# A nanobody against a bacterial Roadblock/LAMTOR2 domain-containing protein

The nanobody covered a patch of strands, loops and helices on a bacterial Roadblock/LAMTOR2 domain-containing protein, where charged side chains lay among leucines and other nonpolar residues. Every structure here was predicted, and each binding outcome was inferred from those structures without any measurement.

Target sequence: MDSFSSGLSLLFEKMEMISQLFAEMSKNYNSIMIALFDAKGITIGEYYRPHLHLLEKMRIYQKYIDAQKKIIAENRTLLEFSDKFENGERYSGLVEVLKFGNLDFYLLFIIEEDEQNLGKTVEVLNKIESAKPQMENIILQLIQ

Starting nanobody: EVQLVESGGGLVQAGGSLRLSCVASGIDISDDSMAWYRQPPGNERDWVATINEDWPRYADSVKGRFTVSRDNAKNTLYLQMNSLEPEDTATYYCWDLNYRIWGQGTLVTVSS

The predicted pose of the binder on its target:
Amino acid sequence: MDSFSSGLSLLFEKMEMISQLFAEMSKNYNSIMIALFDAKGITIGEYYRPHLHLLEKMRIYQKYIDAQKKIIAENRTLLEFSDKFENGERYSGLVEVLKFGNLDFYLLFIIEEDEQNLGKTVEVLNKIESAKPQMENIILQLIQ
Amino acid sequence: EVQLVESGGGLVQAGGSLRLSCVASGIDISDDSMAWYRQPPGNERDWVATINEDWPRYADSVKGRFTVSRDNAKNTLYLQMNSLEPEDTATYYCWDLNYRIWGQGTLVTVSS
Repeated sequence: MDSFSSGLSLLFEKMEMISQLFAEMSKNYNSIMIALFDAKGITIGEYYRPHLHLLEKMRIYQKYIDAQKKIIAENRTLLEFSDKFENGERYSGLVEVLKFGNLDFYLLFIIEEDEQNLGKTVEVLNKIESAKPQMENIILQLIQ
Repeated sequence: EVQLVESGGGLVQAGGSLRLSCVASGIDISDDSMAWYRQPPGNERDWVATINEDWPRYADSVKGRFTVSRDNAKNTLYLQMNSLEPEDTATYYCWDLNYRIWGQGTLVTVSS
């Protein structure tokens, strides 16, 4: 296998490992989406709940872009937003800056917002914190 | 030093009102997601209210009785509590989601 094919195979393997981690993290929450992006907006790993519609994904992505710009402009490490899909379903989004090596990554965590389940943000932040060593191990293998 | 300091707690009769304040220093809480939590004696900390931008949300147990708001000029979050019930007895905490910090809490005791 040439070095170009080997590099692509490693990238896909590590992206799959990150995506599997997010699928596991989603089991304990009403998670709609979990995604990790690099600073240029390239998706490193992702999880979506079953049947998440394309227009819903695009709406979340636009909210993420706006959040990332605000994080950078205001030198934040964390930002929450909330929104509502056209069907009336509410959600909260959390964007956290993660540093692995000398590089910034952006973790997006979207949870279904239910009046009876509001207040789960502290639990989500704790789950992210406990998952950081595993994410870091995988990511450092990509960026050396 | 970065901190959130709650005040305005105390002893109040059932049916009464209190206004809690949470003053932030060392950070600017404008446009932050801010929340009130409460911890009844001997129990876990429960969510009470959140304000994200100008969009307030409330736990069912306090909806219609409590109002969360903020004054960006004073860097202060408020919780107006009306029609208080003994079940509202708890230590009330302010939380800034964006900076992941808690206040030290203010005790509210509602007597029957």

Numbering is sequential along each chain and follows no antibody scheme. Each mutant was made from, and compared with, the current lead, initially the starting nanobody. Residues belong to the binder unless marked as the target's.

## CDR2 and CDR3 at the target's glutamates

Arg57Val replaced a CDR2 arginine that hydrogen-bonded to target Ser82 and formed a salt bridge with target Glu113. It was expected to reduce affinity. No reliable binding mode emerged, suggesting that valine could not make up for the lost polar contacts in this background.

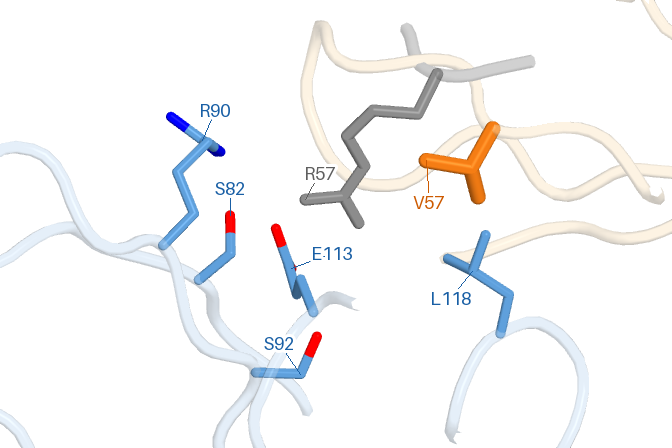
Arg57Val, with the old side chain in gray, the new one in orange, and target residues including Ser82, Glu113 and Leu118 in blue. Dashes in these pictures mark polar contacts in a single prediction; the text goes by what most predictions agree on, which may be fewer bonds.

In CDR3, Leu97Ser shortened a side chain that lay against target Glu80, Leu94 and Thr121. Predicted affinity was essentially unchanged, and the substitution was not kept. Serine hydrogen-bonded to target Glu80 and Trp55 reached target Glu113, perhaps offsetting the lost leucine packing and a lost Asn98 hydrogen bond.

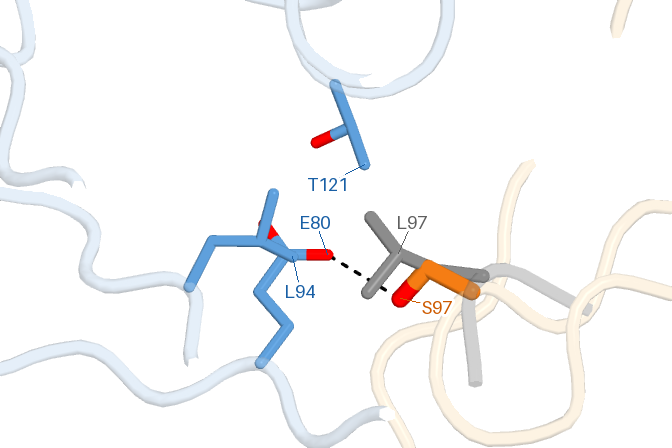
Leu97Ser beside target Glu80, Leu94 and Thr121.

Arg100Ile changed a CDR3 residue that formed salt bridges with target Glu96 and Glu129, touched target Leu125 and sat near the like-charged target Lys132. Affinity was expected to fall. The nanobody's placement became uncertain, probably because isoleucine could not pair with the glutamates.

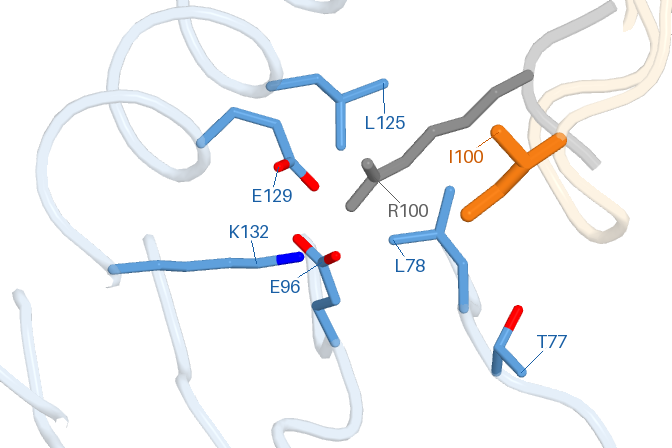
Arg100Ile with target Glu96, Leu125, Glu129 and Lys132.

Trp55Arg exchanged the CDR2 ring that rested against target Arg90. This was expected to reduce affinity. The complex was poorly defined, plausibly because a broad packing surface had given way to a positive charge facing another.

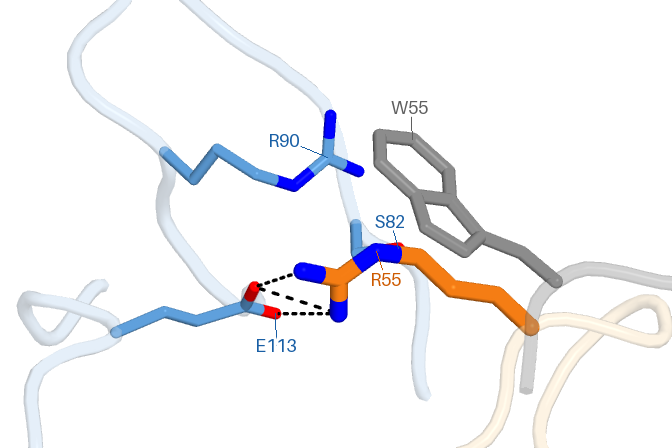
Trp55Arg near target Ser82, Arg90 and Glu113.

Ser30Asn+Arg57His+Arg100Lys altered a CDR1 serine with no steady contact, along with the arginines paired with target Glu113, Glu96 and Glu129. Expected affinity dropped, and no dependable arrangement was found. Keeping a positive charge at position 100 was not enough in this combination, though the loss could not be assigned to one substitution.

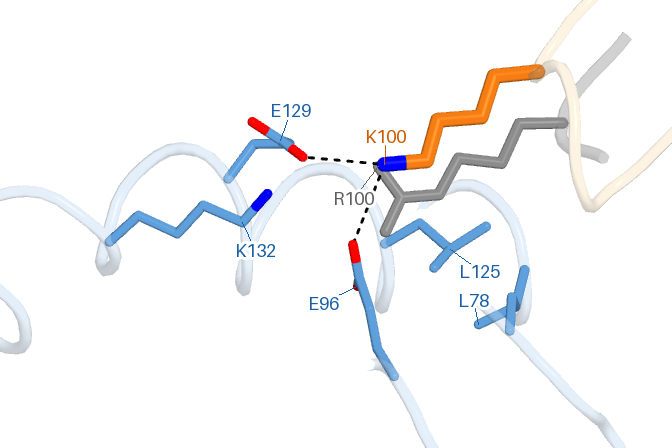
Arg100Lys with target Glu96, Leu125 and Glu129.

Arg100Tyr put a phenol ring where arginine had paired with target Glu96 and Glu129. The change was expected to reduce affinity. Its contacts could not be established, but a neutral hydroxyl was probably a poor substitute for the charged guanidinium group.

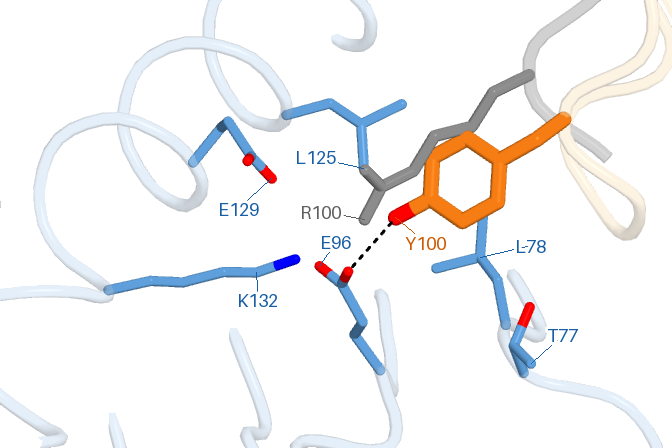
Arg100Tyr near target Leu78, Glu96 and Glu129.

Arg57His, this time alone, replaced the side chain linking to target Ser82 and Glu113. The prediction was for lower affinity, with no settled orientation on the target. Histidine, shorter and mostly uncharged, presumably could not maintain the salt bridge.

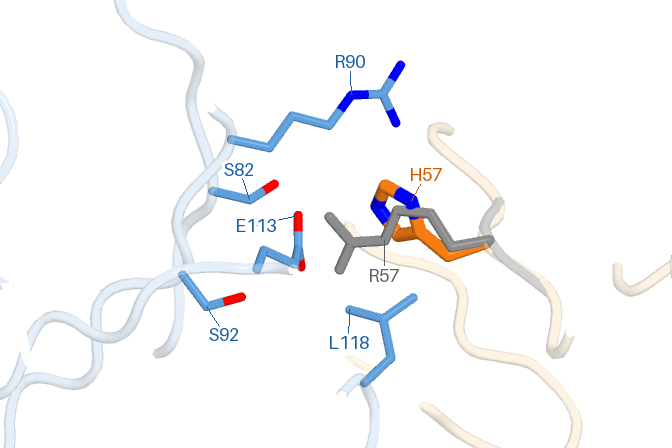
Arg57His laid onto the earlier design's pose, with target Ser82, Glu113 and Leu118.

Arg100Met offered a long, flexible, neutral chain in place of the arginine contacting target Glu96, Leu125 and Glu129. It was expected to reduce affinity. The binding mode was unresolved, suggesting that length and flexibility could not stand in for charge.

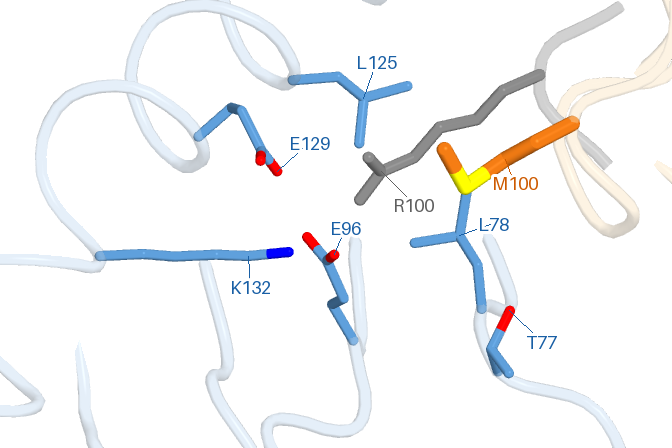
Arg100Met beside target Glu96, Leu125 and Glu129.

Asn52Arg+Trp95Leu+Arg100Gly changed an asparagine bonded to target Ser82, a tryptophan against target Val122 and the arginine at target Glu96 and Glu129. Together they were expected to reduce affinity. The nanobody could not be placed reliably; crowding at position 52, less packing at 95 and missing salt bridges were all possible causes.

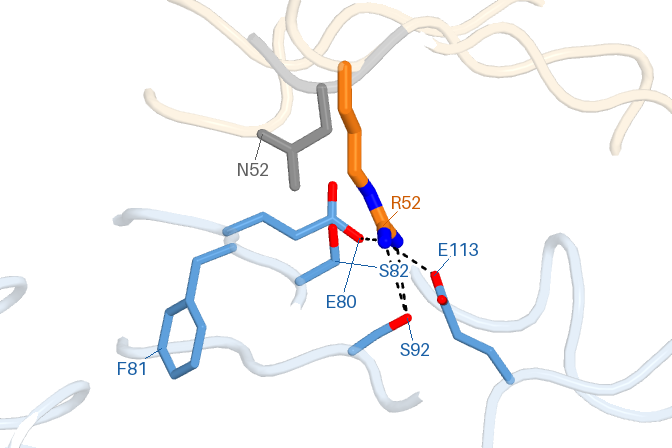
Asn52Arg with target Glu80, Phe81 and Ser82.

Arg100Phe brought a nonpolar ring to the position touching target Leu125, Glu96 and Glu129. Predicted affinity declined, and no clear interface formed. Any packing the ring offered apparently fell short of replacing the salt bridges.

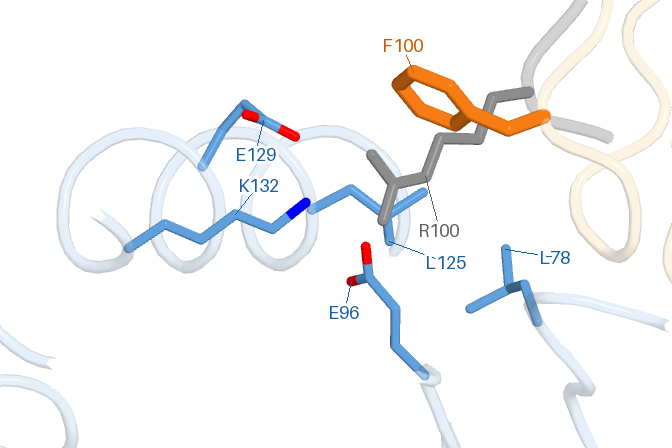
Arg100Phe near target Leu78, Glu96 and Leu125.

Arg57Ser+Leu97Thr+Arg100Gly shortened both glutamate-pairing arginines and the leucine against target Glu80, Leu94 and Thr121. This mutant was expected to reduce affinity. Its position on the target was uncertain, consistent with the single arginine substitutions, and threonine's own effect remained unknown.

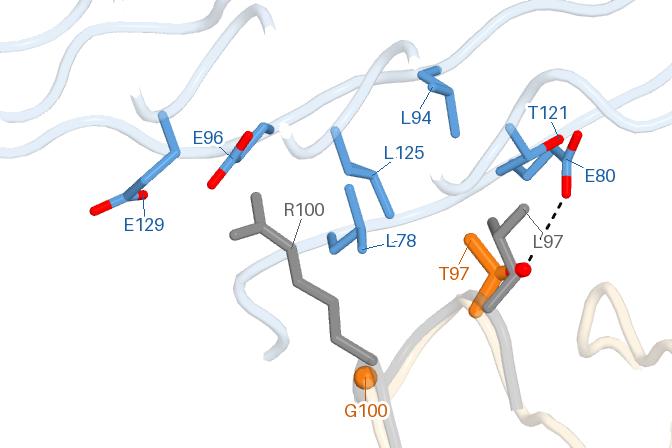
Leu97Thr+Arg100Gly with target Glu80, Leu94, Glu96, Thr121 and Glu129.

## The stretch from target Arg76 to Ser82

Asn98Tyr replaced a CDR3 asparagine that hydrogen-bonded to the backbone of target Leu78. It was expected to enhance affinity and became the current lead. The ring lay against target Arg76 and Leu78, while Asn52 gained a hydrogen bond to target Glu80. These gains probably outweighed losing the backbone bond and the salt bridge from Asp32 to target Arg76.

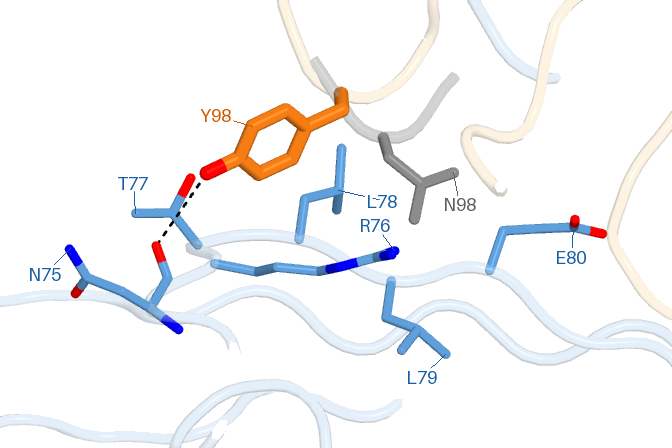
Asn98Tyr beside target Arg76, Leu78 and Glu80.

Asn52Ile+Arg57Val+Tyr98His altered the asparagine bonded to target Glu80 and Ser82, the arginine at target Ser82 and Glu113, and the tyrosine against target Arg76 and Leu78. The combination was expected to enhance affinity greatly, and all three substitutions were carried forward.

The nanobody shifted, bringing Ile52 against target Glu80 and Ser92 and Val57 against target Leu118. His98 touched target Leu79 and hydrogen-bonded to target Arg76 and the target Glu80 backbone. Asp32 regained its salt bridge and framework Tyr37 bonded to target Val122 and Glu123, while Trp47, Glu53 and Asp54 lost contacts. Arg57Val had been unfavorable alone, so the new fit may have given valine a suitable nonpolar partner, but no single substitution could be credited.

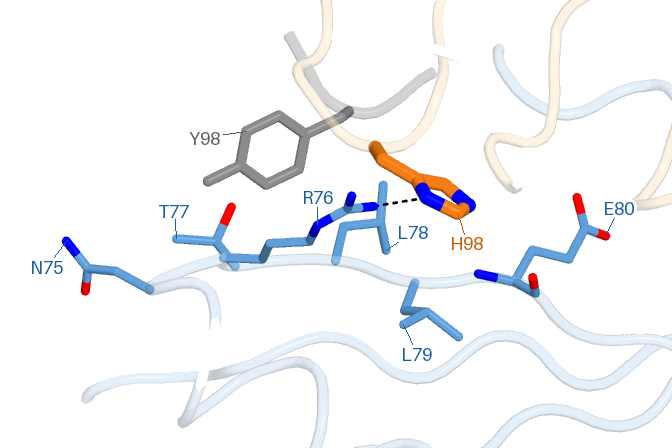
Tyr98His with target Arg76, Leu79 and Glu80.

Arg100Thr shortened the arginine, which now touched target Leu78 and paired with target Glu96, still near target Lys132. Affinity was expected to fall sharply. No trustworthy complex was obtained, suggesting that the shifted interface still depended on a long, charged side chain here.

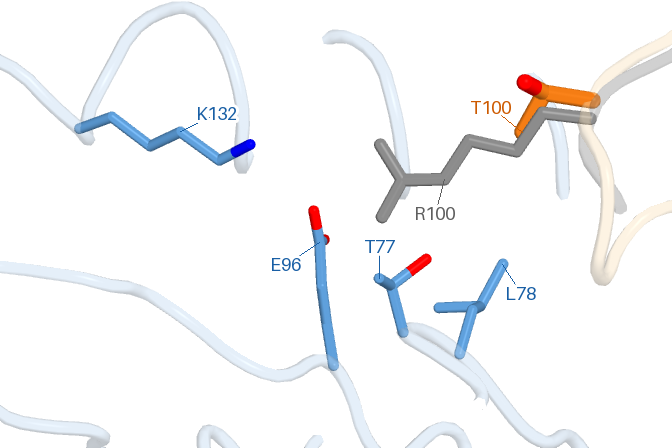
Arg100Thr near target Thr77, Leu78, Glu96 and Lys132.

Leu97Ser was made in the current lead, where leucine contacted target Leu78, Glu80, Leu94, Thr121 and Leu125. Here it was expected to enhance affinity, and it was retained. Serine only grazed target Leu78. Asp31 settled against target Lys70 near target Glu74, Ile52 traded target Ser92 for target Phe81, and Trp95 and His98 lost hydrogen bonds. These contacts did not readily explain the gain, which seemed to depend on the background, since the same substitution had earlier been neutral.

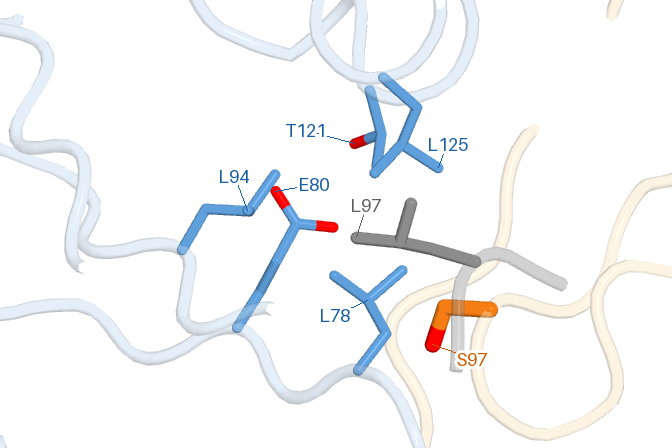
Leu97Ser among target Leu78, Glu80, Leu94, Thr121 and Leu125.

## CDR1 and the helix bearing target Lys70

Asp31Tyr replaced an aspartate that formed a salt bridge with target Lys70 and lay near the like-charged target Glu74. It was expected to reduce affinity markedly. Tyrosine contacted target Lys70, Arg76 and Leu79, and its backbone bonded to that of target Glu80. The nanobody moved and gained other contacts, but Tyr37 and Trp47 lost their hydrogen bonds to target Glu123 and Gly119, respectively. Losing those bonds and the salt bridge probably cost more than the new contacts returned.

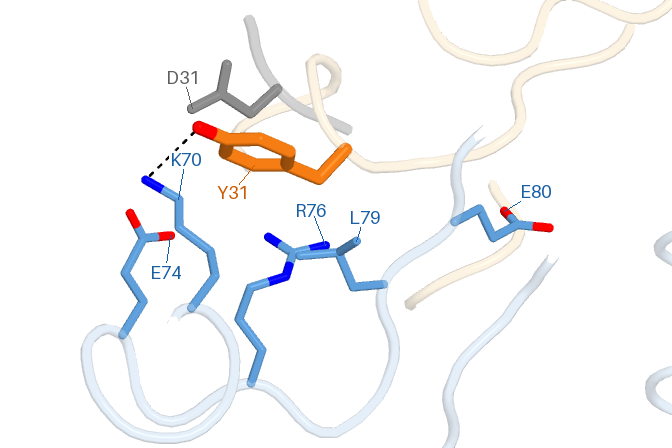
Asp31Tyr with target Lys70, Glu74, Arg76 and Leu79.

## The whole interface

The best design carried Asn52Ile+Arg57Val+Leu97Ser+Asn98His and was expected to have far higher affinity than the starting nanobody.

Final sequence: EVQLVESGGGLVQAGGSLRLSCVASGIDISDDSMAWYRQPPGNERDWVATIIEDWPVYADSVKGRFTVSRDNAKNTLYLQMNSLEPEDTATYYCWDSHYRIWGQGTLVTVSS

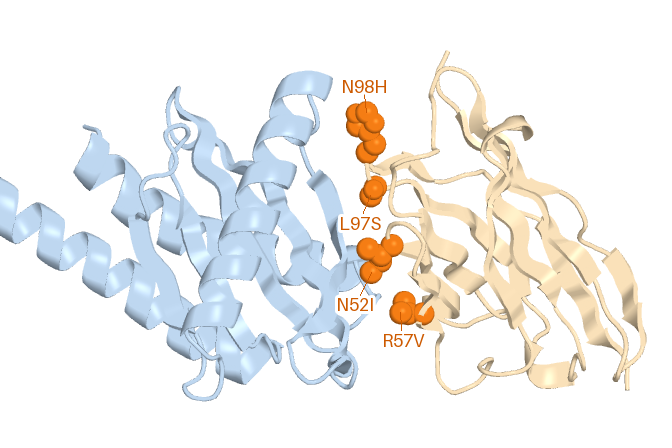
The final complex, with the target in pale blue, the binder in pale orange and the side chains that differ from the start as orange spheres.

The predictions favored complementary charges, most clearly Arg100 at target Glu96 and Asp31 at target Lys70, accompanied by Asp32 at target Arg76. Aromatic residues supplied much of the packing: Trp55 around target Arg90, and Tyr37, Trp95 and Trp102 around target Val122. Ser33 and Glu53 hydrogen-bonded to target Glu80 and Ser82, and Trp47 and Thr50 to the backbone of target Gly119.

Nonpolar Ile52 and Val57 were favored as a set with His98, and a small serine at 97 helped only once they were present. A ring at 98 appeared to suit target Arg76. The predictions argued against neutral replacements for Arg100, arginine at 55, tyrosine at 31, and replacing Arg57 without accompanying changes.